# Reading a nanobody interface on TcmI

A tryptophan in a loop, the bulkiest kind of side chain, is the landmark of this site on the tetracenomycin polyketide synthesis protein TcmI from Thermomonosporaceae. Every structure here is modelled, and every effect on binding is judged by computation rather than measured.

Target: MSRTLIVAKMDRDNADEVKRIFAESDNSELPHLLGVRERRLYRFHDLYFHSIESDESLAAPLAEVRENPLWIDINSRLSGLISAYDPQTWRSPRDAMAEEFYLWRPSR

Starting nanobody: QVQLVESGGGLVQPGRSLRLSCAASGYIGSKPNMAWYRQAPGKQRELVASINRSDKKDYADSVKGRFTISRDNGKNTVYLQMNSLKPEDTAVYYCNVGLGWYWGQGTQVTVSS

Structure prediction before any mutation:
């Protein structure tokens, strides 16, 4: 079980359209192909947070769907609605992934 | 297969202009994000200009007023018009589609006095 947190910028007014895009994509086979179990989208001012729970790291599944039209379509549809947090440091999709530096769970 | 081919690089004198082109083939979706990055020797790749799905353009501060990004949606092609070139613009210029997902092989731009 793996968790990924993506951080980016989004105009507050784009949230409804982003929700619609993901709702359509999540009704396809794409989340199954990626092993996604849970998706949460958060808005805070001009910030966008995307929490993904998946069977394993997304790196391999994303490489496998790289040429899949379902992936290409959602990525292109989001491009005008979501943007890099800091364009000067953005060189790859991994630059949007937050670093986990603390995890606590009850030991029971 | 998504393939990106850059062209238009070369050696030019300071103050001159170049126009870069990047043609995308294969399926890239409808109006994806397109951008130009550059990498000088010993430096990290940096964003030069981008154009998003809504045709909003962004530029690095170092090129504002000199460079212009544009797109031909019918040809899946993005352009970079580079005016008033400076030696500091010397780099390999890379085309990017899809917010870092698809990259071309790059074209060399050398500005030499």
């Amino acid at each position: 079980m793996s968790r990924t947190l993506i951080v980016a910028k989004m105009d507050r007014d784009n949230a409804d359209e982003v929700k619609r895009i993901f709702a359509e994509s999540d009704n396809s086979e794409l989340p199954h192909l990626l092993g996604v179990r849970e998706r949460r989208l958060y808005r805070f001012h001009d910030l966008y947070f995307h929490s993904i729970e998946s069977d394993e790291s997304l790196a391999a599944p994303l490489a496998e769907v790289r040429e899949n039209p379902l992936w290409i379509d959602i990525n292109s549809r989001l491009s005008g609605l979501i943007s890099a947090y800091d364009p000067q440091t953005w060189r790859s999709p991994r630059d949007a992934m937050a670093e986990e530096f603390y995890l606590w769970r009850p030991s029971r | 297969q998504v393939q990106l081919v850059e062209s238009g690089g070369g050696l030019v004198q300071p103050g001159r202009s170049l126009r870069l082109s990047c043609a995308a083939s294969g399926y890239i979706g409808s109006k994806p994000n397109m951008a130009w990055y550059r990498q000088a020797p010993g430096k990290q790749r940096e964003l030069v200009a981008s154009i998003n799905r809504s045709d909003k353009k962004d530029y690095a501060d170092s090129v504002k007023g000199r460079f212009t990004i544009s797109r031909d949606n019918g040809k899946n092609t993005v352009y970079l018009q580079m005016n008033s070139l400076k030696p500091e613009d010397t780099a390999v210029y890379y085309c990017n589609v899809g917010l870092g997902w698809y990259w071309g092989q790059g074209t060399q731009v050398t500005v030499s006095s």

Numbering is sequential along each chain, not an antibody scheme. Residues belong to the binder unless marked as the target's. Each mutant is built on the working design, the best so far, and compared with it.

## Gly29 to Val, Pro32 to Gly, Gly98 to Asn

Q: In CDR1, Gly29 grazes the target and Pro32 rests on target Ser76. In CDR3, Gly98's backbone hydrogen-bonds to target Asn75. Does predicted binding go down?

A: Yes, sharply. No reliable pose emerges, so contacts cannot explain why.

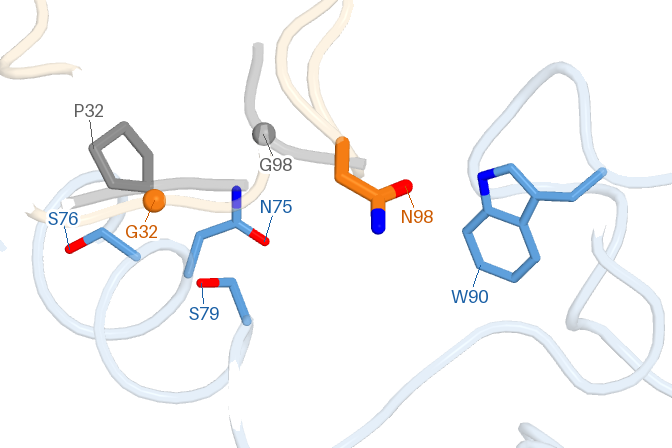
Gly98 to Asn and Pro32 to Gly, overlaid on the earlier pose near target Asn75 and Ser76, with old side chains gray, new ones orange and target residues blue. Each close-up shows one of several predicted models, with close polar atoms joined by dashes; the text follows the consensus of the predictions, so the two can differ.

## Ile28 to Arg, Gly29 to Ser, Leu99 to Tyr

Q: Ile28 and Gly29 brush target Ile72 and Ser76, while Leu99 makes a backbone hydrogen bond to target Trp90. How would you characterise the effect?

A: Neutral: predicted binding is about unaltered, and the working design stays. Arg28 forms a salt bridge with target Asp73, and Tyr99 hydrogen-bonds to the backbone of target Leu78, Ser79 and Ile82. The pose shifts and Tyr27 leaves target Pro69 and Ile72, perhaps cancelling the gains.

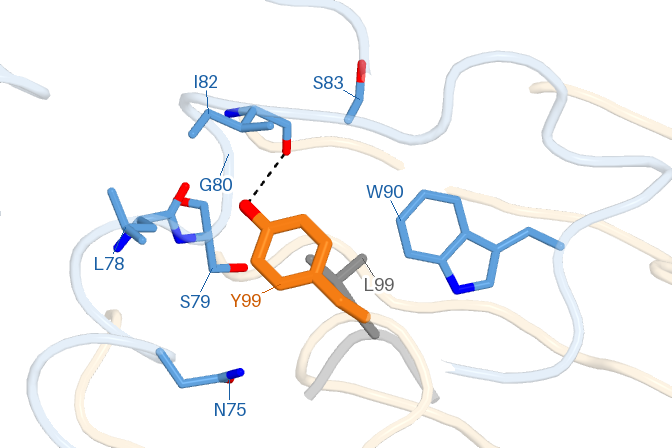
Leu99 to Tyr beside target Leu78, Ser79, Ile82 and Trp90.

## Gly29 to Val, Pro32 to Gly, Asp55 to Gly

Q: Gly29 skims the target, Pro32 lies against target Ser76, and Asp55 in CDR2 has no lasting contact. Gain, loss or neutral?

A: A predicted gain, and all three replacements carry forward. The new residues hardly touch the target, but Tyr27 moves to target Ser76 and Ser79, so loop shape may matter. The first mutant shares both CDR1 replacements, which casts suspicion on its Asn98, although it also lacks Gly55.

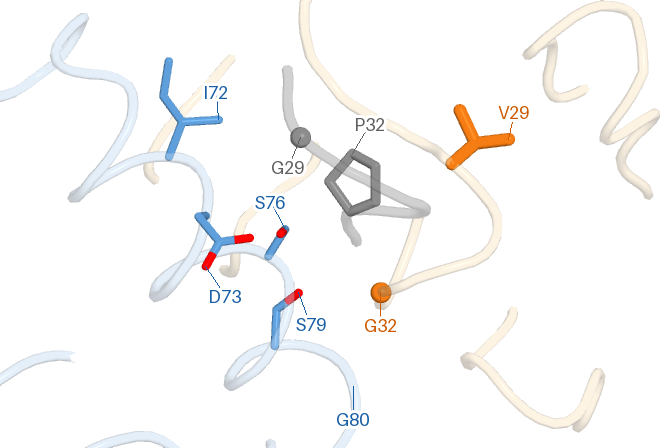
Pro32 to Gly and Gly29 to Val near target Ile72, Asp73 and Ser76.

## Tyr27 to Asn, Gly32 to Gln, Leu99 to Val

Q: Tyr27 contacts target Ser76 and Ser79, Gly32 grazes both, and Leu99 packs against target Ser79, Ser83 and Trp90. How does this mutant compare?

A: It probably falls far below the working design, and the model cannot place it reliably. Shrinking two contact residues may remove too much packing.

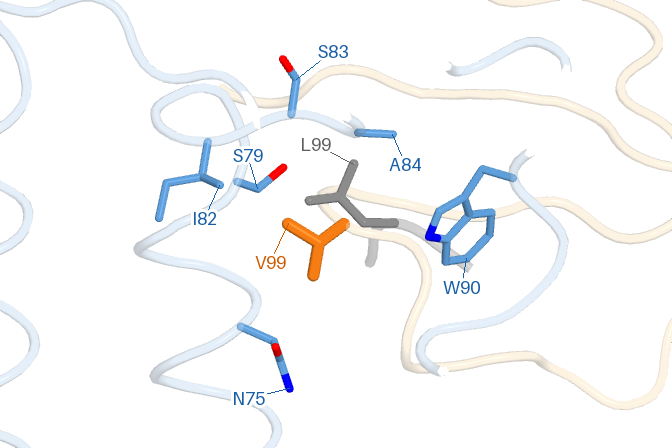
Leu99 to Val near target Ser79, Ser83 and Trp90.

## Val29 to Phe, Gly32 to Pro, Gly98 to Phe

Q: Val29 has no steady partner, Gly32 brushes the target, and Gly98's backbone bonds to target Asn75. Is binding expected to fall?

A: Yes, steeply. Both phenylalanines reach target Ser76, but Tyr27 loses its hydrogen bond to target Ser79 and Arg53 its salt bridge to target Glu17. The rigid rings may displace better contacts.

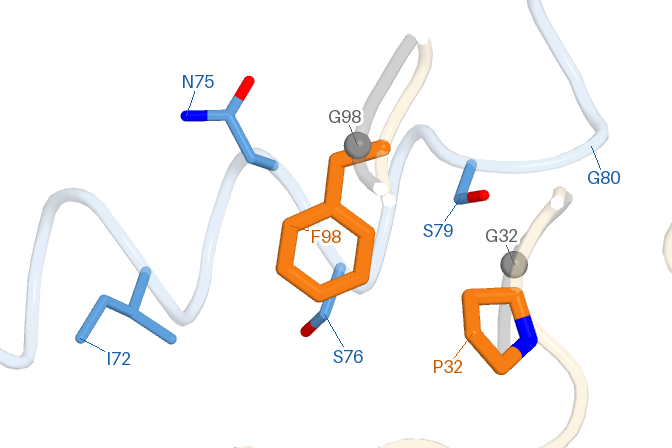
Gly98 to Phe and Gly32 to Pro near target Asn75, Ser76 and Ser79.

## Gly32 to Asp, Leu99 to Ile, Tyr102 to Ile

Q: Gly32 makes only glancing contact, Leu99 sits against target Trp90, and Tyr102 hydrogen-bonds to target Arg66 and Trp71. What is the effect?

A: Strongly unfavourable in the prediction, with no dependable pose. Isoleucine lacks tyrosine's hydrogen-bonding hydroxyl, one possible cause.

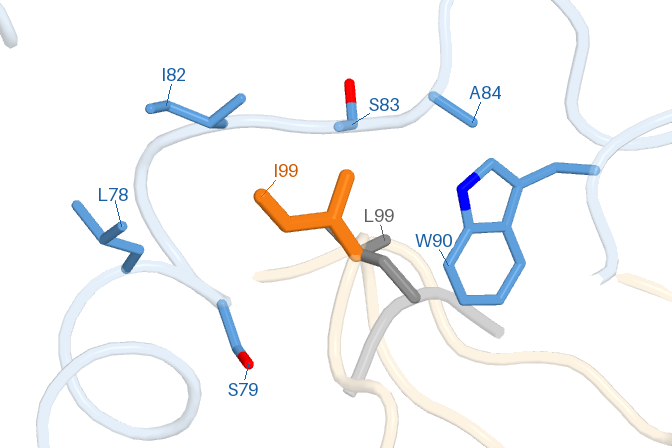
Leu99 to Ile near target Ser79, Ile82 and Trp90.

## Arg53 to Gly, Gly98 to Asn, Gly100 to Asp

Q: Arg53 pairs with target Glu17, Gly98 bonds to target Asn75, and Gly100 skims target Trp90 through Pro93. Which label fits: gain, loss or neutral?

A: A large predicted loss, without a settled pose. Asn98 is again present, but removing a salt bridge or crowding position 100 could also be responsible.

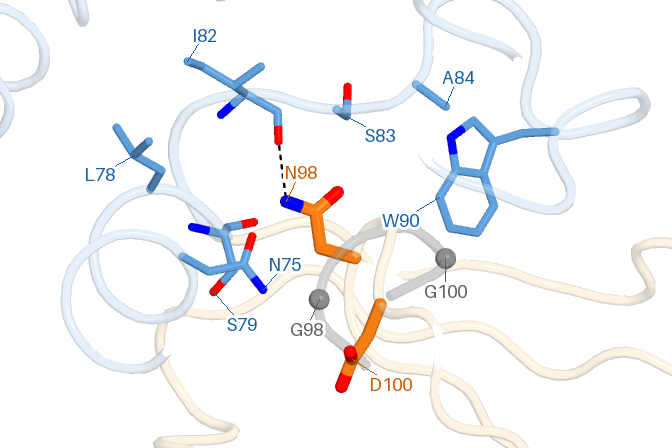
Gly98 to Asn and Gly100 to Asp near target Asn75 and Trp90.

## Val29 to Gly, Asn52 to Tyr, Ser54 to Pro

Q: None of the three old residues touches the target steadily. How does the mutant rate against the working design?

A: It probably outperforms it, and becomes the working design. Tyr52 packs against target Gly80 and Ser83, and Gly32 gains a backbone hydrogen bond to target Ser76. A flat ring plausibly suits these small target residues, though the three replacements share the credit.

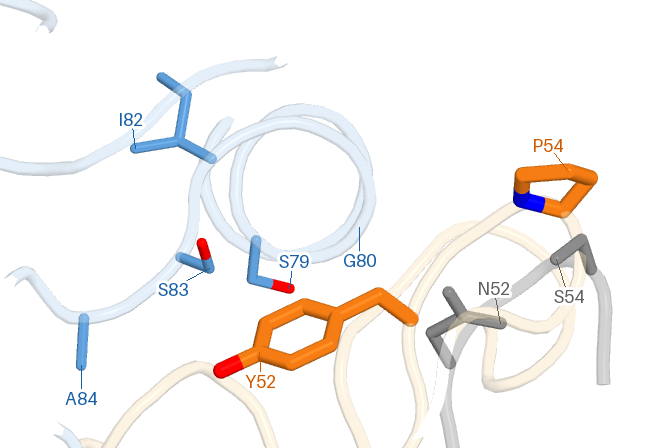
Asn52 to Tyr and Ser54 to Pro near target Gly80 and Ser83.

## Tyr52 to Ile, Tyr59 to Trp, Leu99 to Ile

Q: Tyr52 covers target Gly80 and Ser83, Tyr59 grazes target Gln88, and Leu99 meets target Ser79 and Trp90. Does modelled binding drop?

A: Yes, greatly. Ile99 keeps leucine's contacts, but Ile52 no longer reaches target Ser83, and Gly32's backbone bond disappears. Lost coverage at position 52 may contribute.

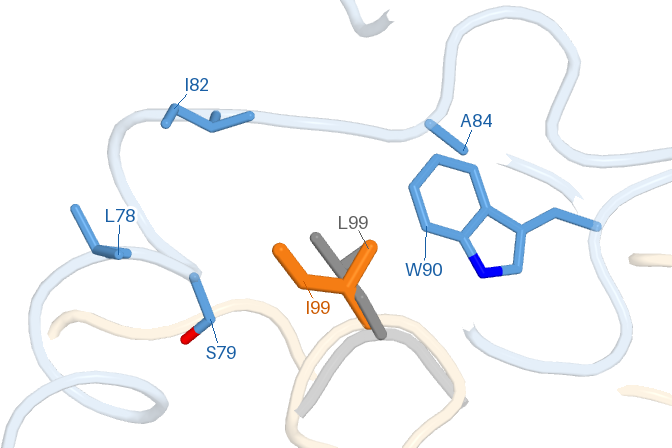
Leu99 to Ile beside target Ser79, Ile82 and Trp90.

## Asn33 to Glu, Tyr52 to Asn, Pro54 to Asp

Q: Asn33 packs and bonds at target Ser79, Tyr52 lies over target Gly80 and Ser83, and Pro54 has no steady contact. How is binding affected?

A: Unfavourably: predicted binding suffers. Glu33 retains a backbone bond but not the packing, and Asn52 loses touch with the target, again suggesting that the ring is useful.

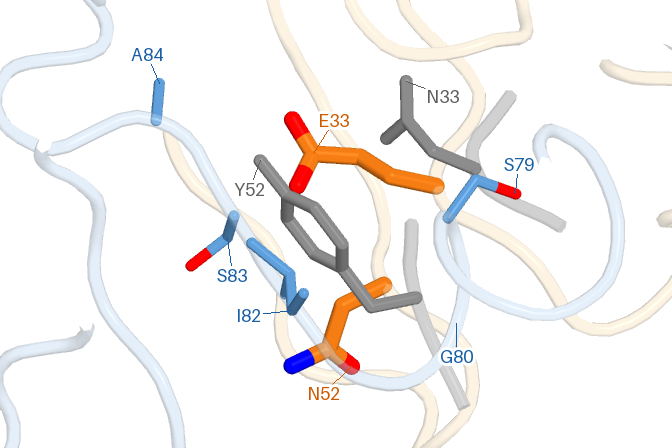
Asn33 to Glu and Tyr52 to Asn near target Ser79, Gly80 and Ser83.

## Gly32 to Pro, Lys57 to Ile, Gly98 to Met

Q: Gly32's backbone bonds to target Ser76, Lys57 has no regular partner, and Gly98 just brushes target Asn75 and Ser79. Is this a gain, a loss or neutral?

A: A computed gain, and all three replacements are kept. Pro32 packs against target Ser76, Met98 against target Asn75 and Ser76, and Tyr27 returns to target Pro69, Ile72 and Asp73. Flexible methionine may fit here better than phenylalanine or asparagine, though none is tested alone.

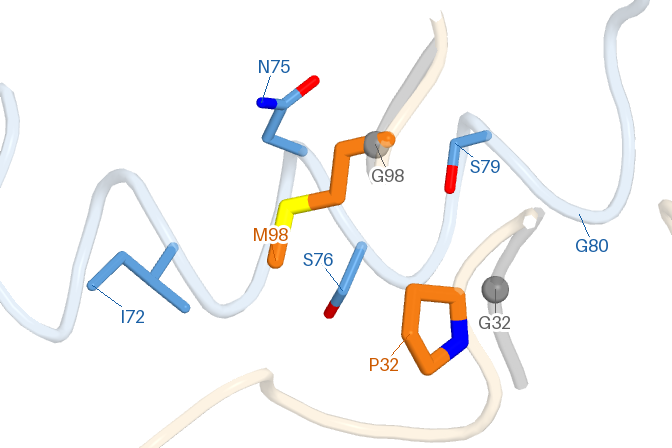
Gly98 to Met and Gly32 to Pro beside target Asn75 and Ser76.

## Gly29 to Lys, Lys56 to Tyr, Trp101 to His

Q: Gly29 and Lys56 only graze the target, while Trp101 nestles among target Leu62, Trp71, Asn75 and Pro93. How does this mutant measure up?

A: It probably underperforms by a wide margin, and its pose is uncertain. Smaller, more polar histidine may fill that largely hydrophobic patch poorly.

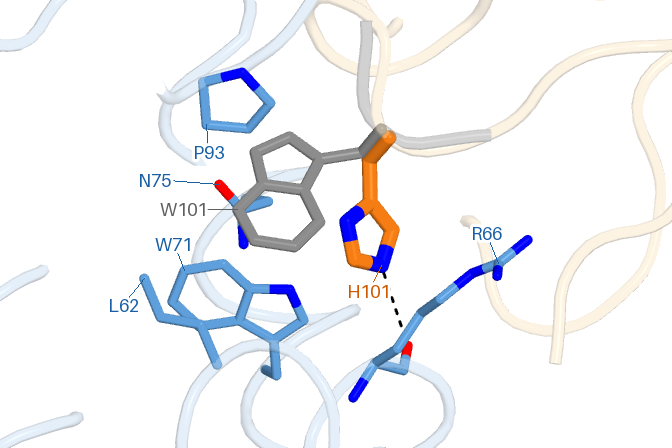
Trp101 to His near target Leu62, Trp71 and Pro93.

## Pro32 to Tyr, Arg53 to His, Tyr102 to Phe

Q: Pro32 rests on target Ser76, Arg53 now pairs with target Asp11, and Tyr102 hydrogen-bonds to the backbone of target Arg66. Does predicted binding weaken?

A: Yes, severely, and no trustworthy pose is found. Histidine lacks arginine's reach and phenylalanine lacks the hydroxyl, so both polar links may fail.

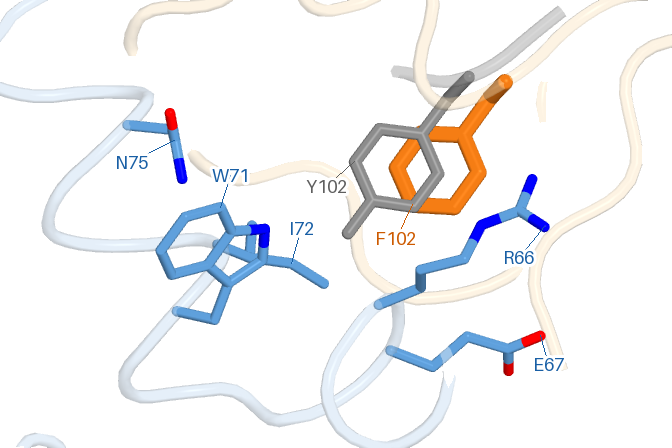
Tyr102 to Phe near target Arg66 and Trp71.

## Ser30 to Gln, Asn33 to Tyr, Leu99 to Gln

Q: Through their backbones, Ser30, Asn33 and Leu99 bond to target Ser76, Ser79 and Trp90 respectively. How would you describe the effect?

A: Very unfavourable, by prediction. The first two bonds survive, but Gln99 leaves target Trp90 for the backbone of target Ser79 and Ile82. Framework Tyr37 also loses its bond to that tryptophan, so a loosened grip there is a plausible cause.

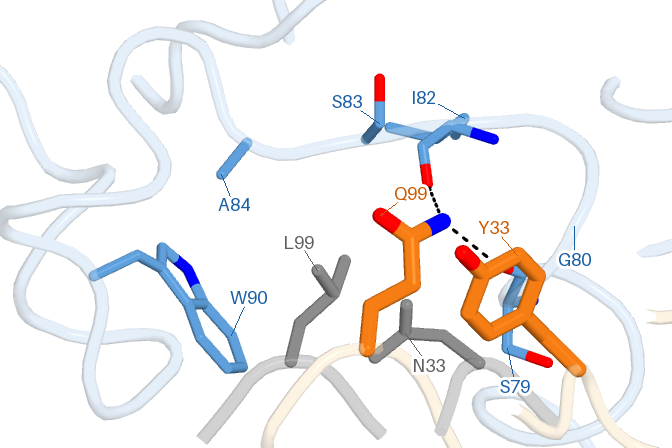
Leu99 to Gln and Asn33 to Tyr near target Ser79, Ile82 and Trp90.

## Tyr52 to Arg, Leu99 to Phe, Tyr102 to Ile

Q: Tyr52 now packs on target Gly80, Ile82 and Ser83 and bonds to the backbone of target Ala84. Leu99 holds target Trp90, and Tyr102 target Arg66. Gain, loss or neutral?

A: A heavy predicted loss. Three contact residues change together and no clear pose remains, so the cause is unresolved.

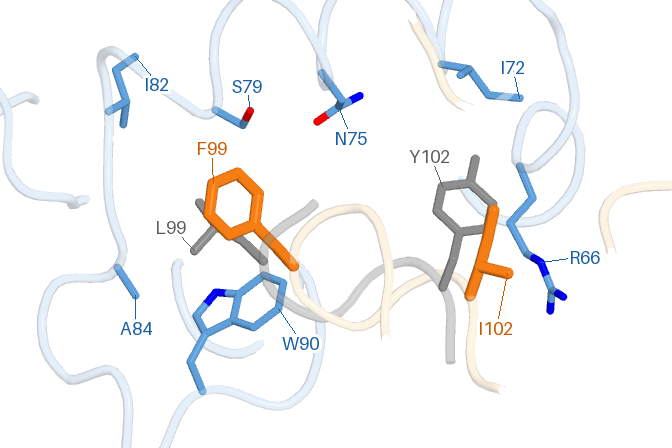
Leu99 to Phe and Tyr102 to Ile near target Arg66, Ser79 and Trp90.

## Ile28 to Val, Tyr52 to Ser, Arg53 to Phe

Q: Ile28 skims target Ser76, Tyr52 spans target Gly80 to Ala84, and Arg53 bonds to target Asp11 and Gly80. How does the mutant compare?

A: It probably trails the working design badly. Val28 gains a backbone bond to target Ser76, but Ser52 and Phe53 scarcely reach the target. CDR2 appears to lose both its packing and its charge pairing.

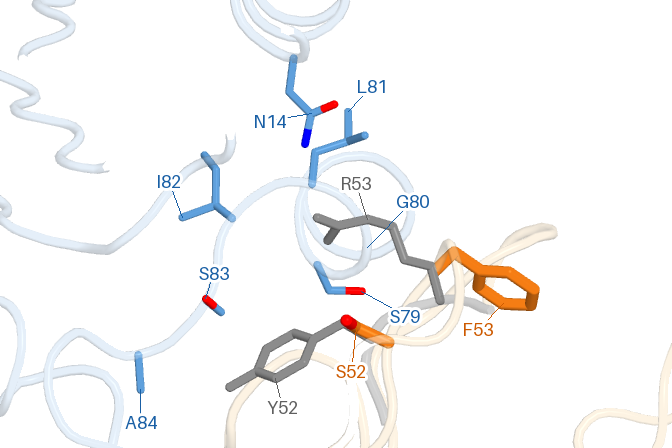
Tyr52 to Ser and Arg53 to Phe near target Gly80, Ile82 and Ser83.

## Gly29 to Met, Lys31 to Arg, Tyr52 to Phe

Q: Gly29 and Lys31 brush target Ser76, while Tyr52 hydrogen-bonds to the backbone of target Ala84. Is binding expected to go down?

A: Yes, a long way. Phe52 lacks that bond and packs only against target Ser83, while Tyr27 loses target Pro69, Ile72 and Asp73. The missing hydroxyl or a disturbed CDR1 could explain it.

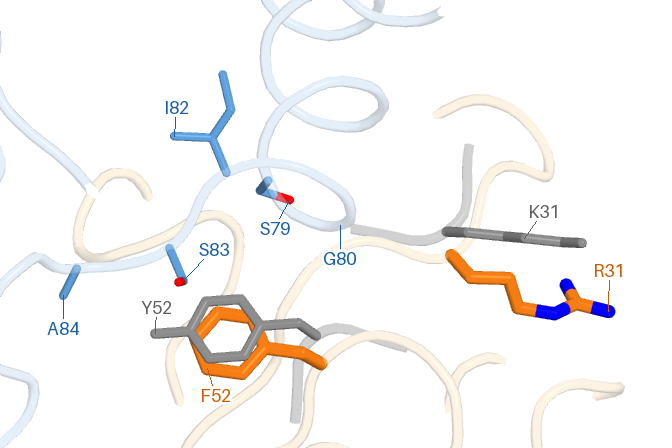
Tyr52 to Phe and Lys31 to Arg near target Gly80, Ser83 and Ala84.

## Arg53 to Lys, Tyr59 to Trp, Gly100 to Ala

Q: Arg53 bonds to target Asp11 and Gly80, Tyr59 grazes target Gln88, and Gly100 skims target Ser92 and Pro93. What is the effect?

A: Predicted binding suffers greatly. Trp59 bonds to target Gln88 through its backbone and Ala100 packs against target Ser92, but Lys53 makes neither of arginine's bonds. Positive charge alone may be insufficient without arginine's longer, forked tip.

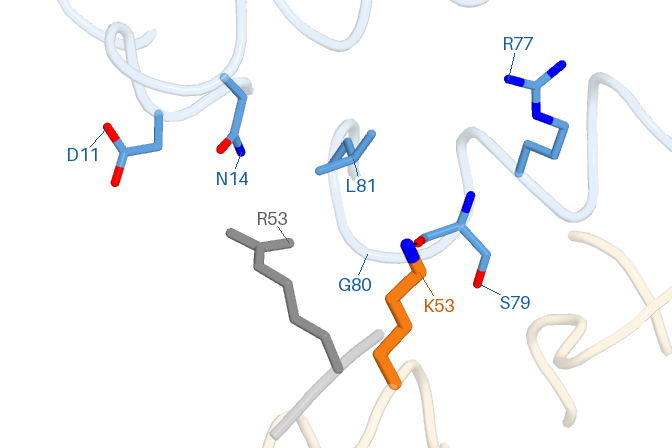
Arg53 to Lys near target Asp11 and Gly80.

## What this target wants

The best design carries Asn52 to Tyr, Ser54 to Pro, Asp55 to Gly, Lys57 to Ile and Gly98 to Met. Its modelled interface is confident, and it is predicted to bind far better than the start.

Final nanobody: QVQLVESGGGLVQPGRSLRLSCAASGYIGSKPNMAWYRQAPGKQRELVASIYRPGKIDYADSVKGRFTISRDNGKNTVYLQMNSLKPEDTAVYYCNVMLGWYWGQGTQVTVSS

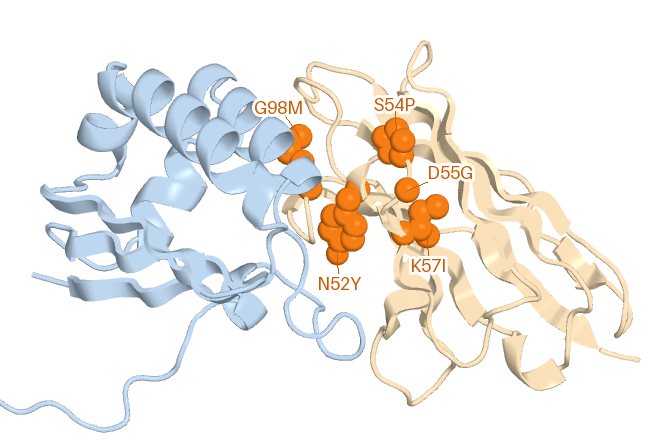
The final complex, with the target pale blue, the binder pale orange and side chains that differ from the start as orange spheres.

Because replacements come in groups, preferences at single positions are inferences. In CDR3, the predictions favor flexible Met98 against target Asn75 and Ser76, leucine at 99 beside target Trp90 (tyrosine appears tolerated), bulky Trp101 in the hydrophobic patch, and Tyr102 bonding to target Arg66.

In CDR2, they favor Tyr52 for its ring and hydroxyl, and Arg53 for its reach to target Asp11. In CDR1, they favor Tyr27 against target Pro69, Ile72 and Asp73, compact residues at 29 and 32, and Asn33 at target Ser79. Framework Tyr37, Gln44, Arg45 and Leu47 hold the target loop from Pro87 to Arg91 and are never varied.

The predictions discourage asparagine or phenylalanine at 98, adding a side chain at 100, and trading established contacts for new ones. Even mild swaps such as Tyr to Phe or Arg to Lys accompany large predicted losses where the original side chain makes a specific bond.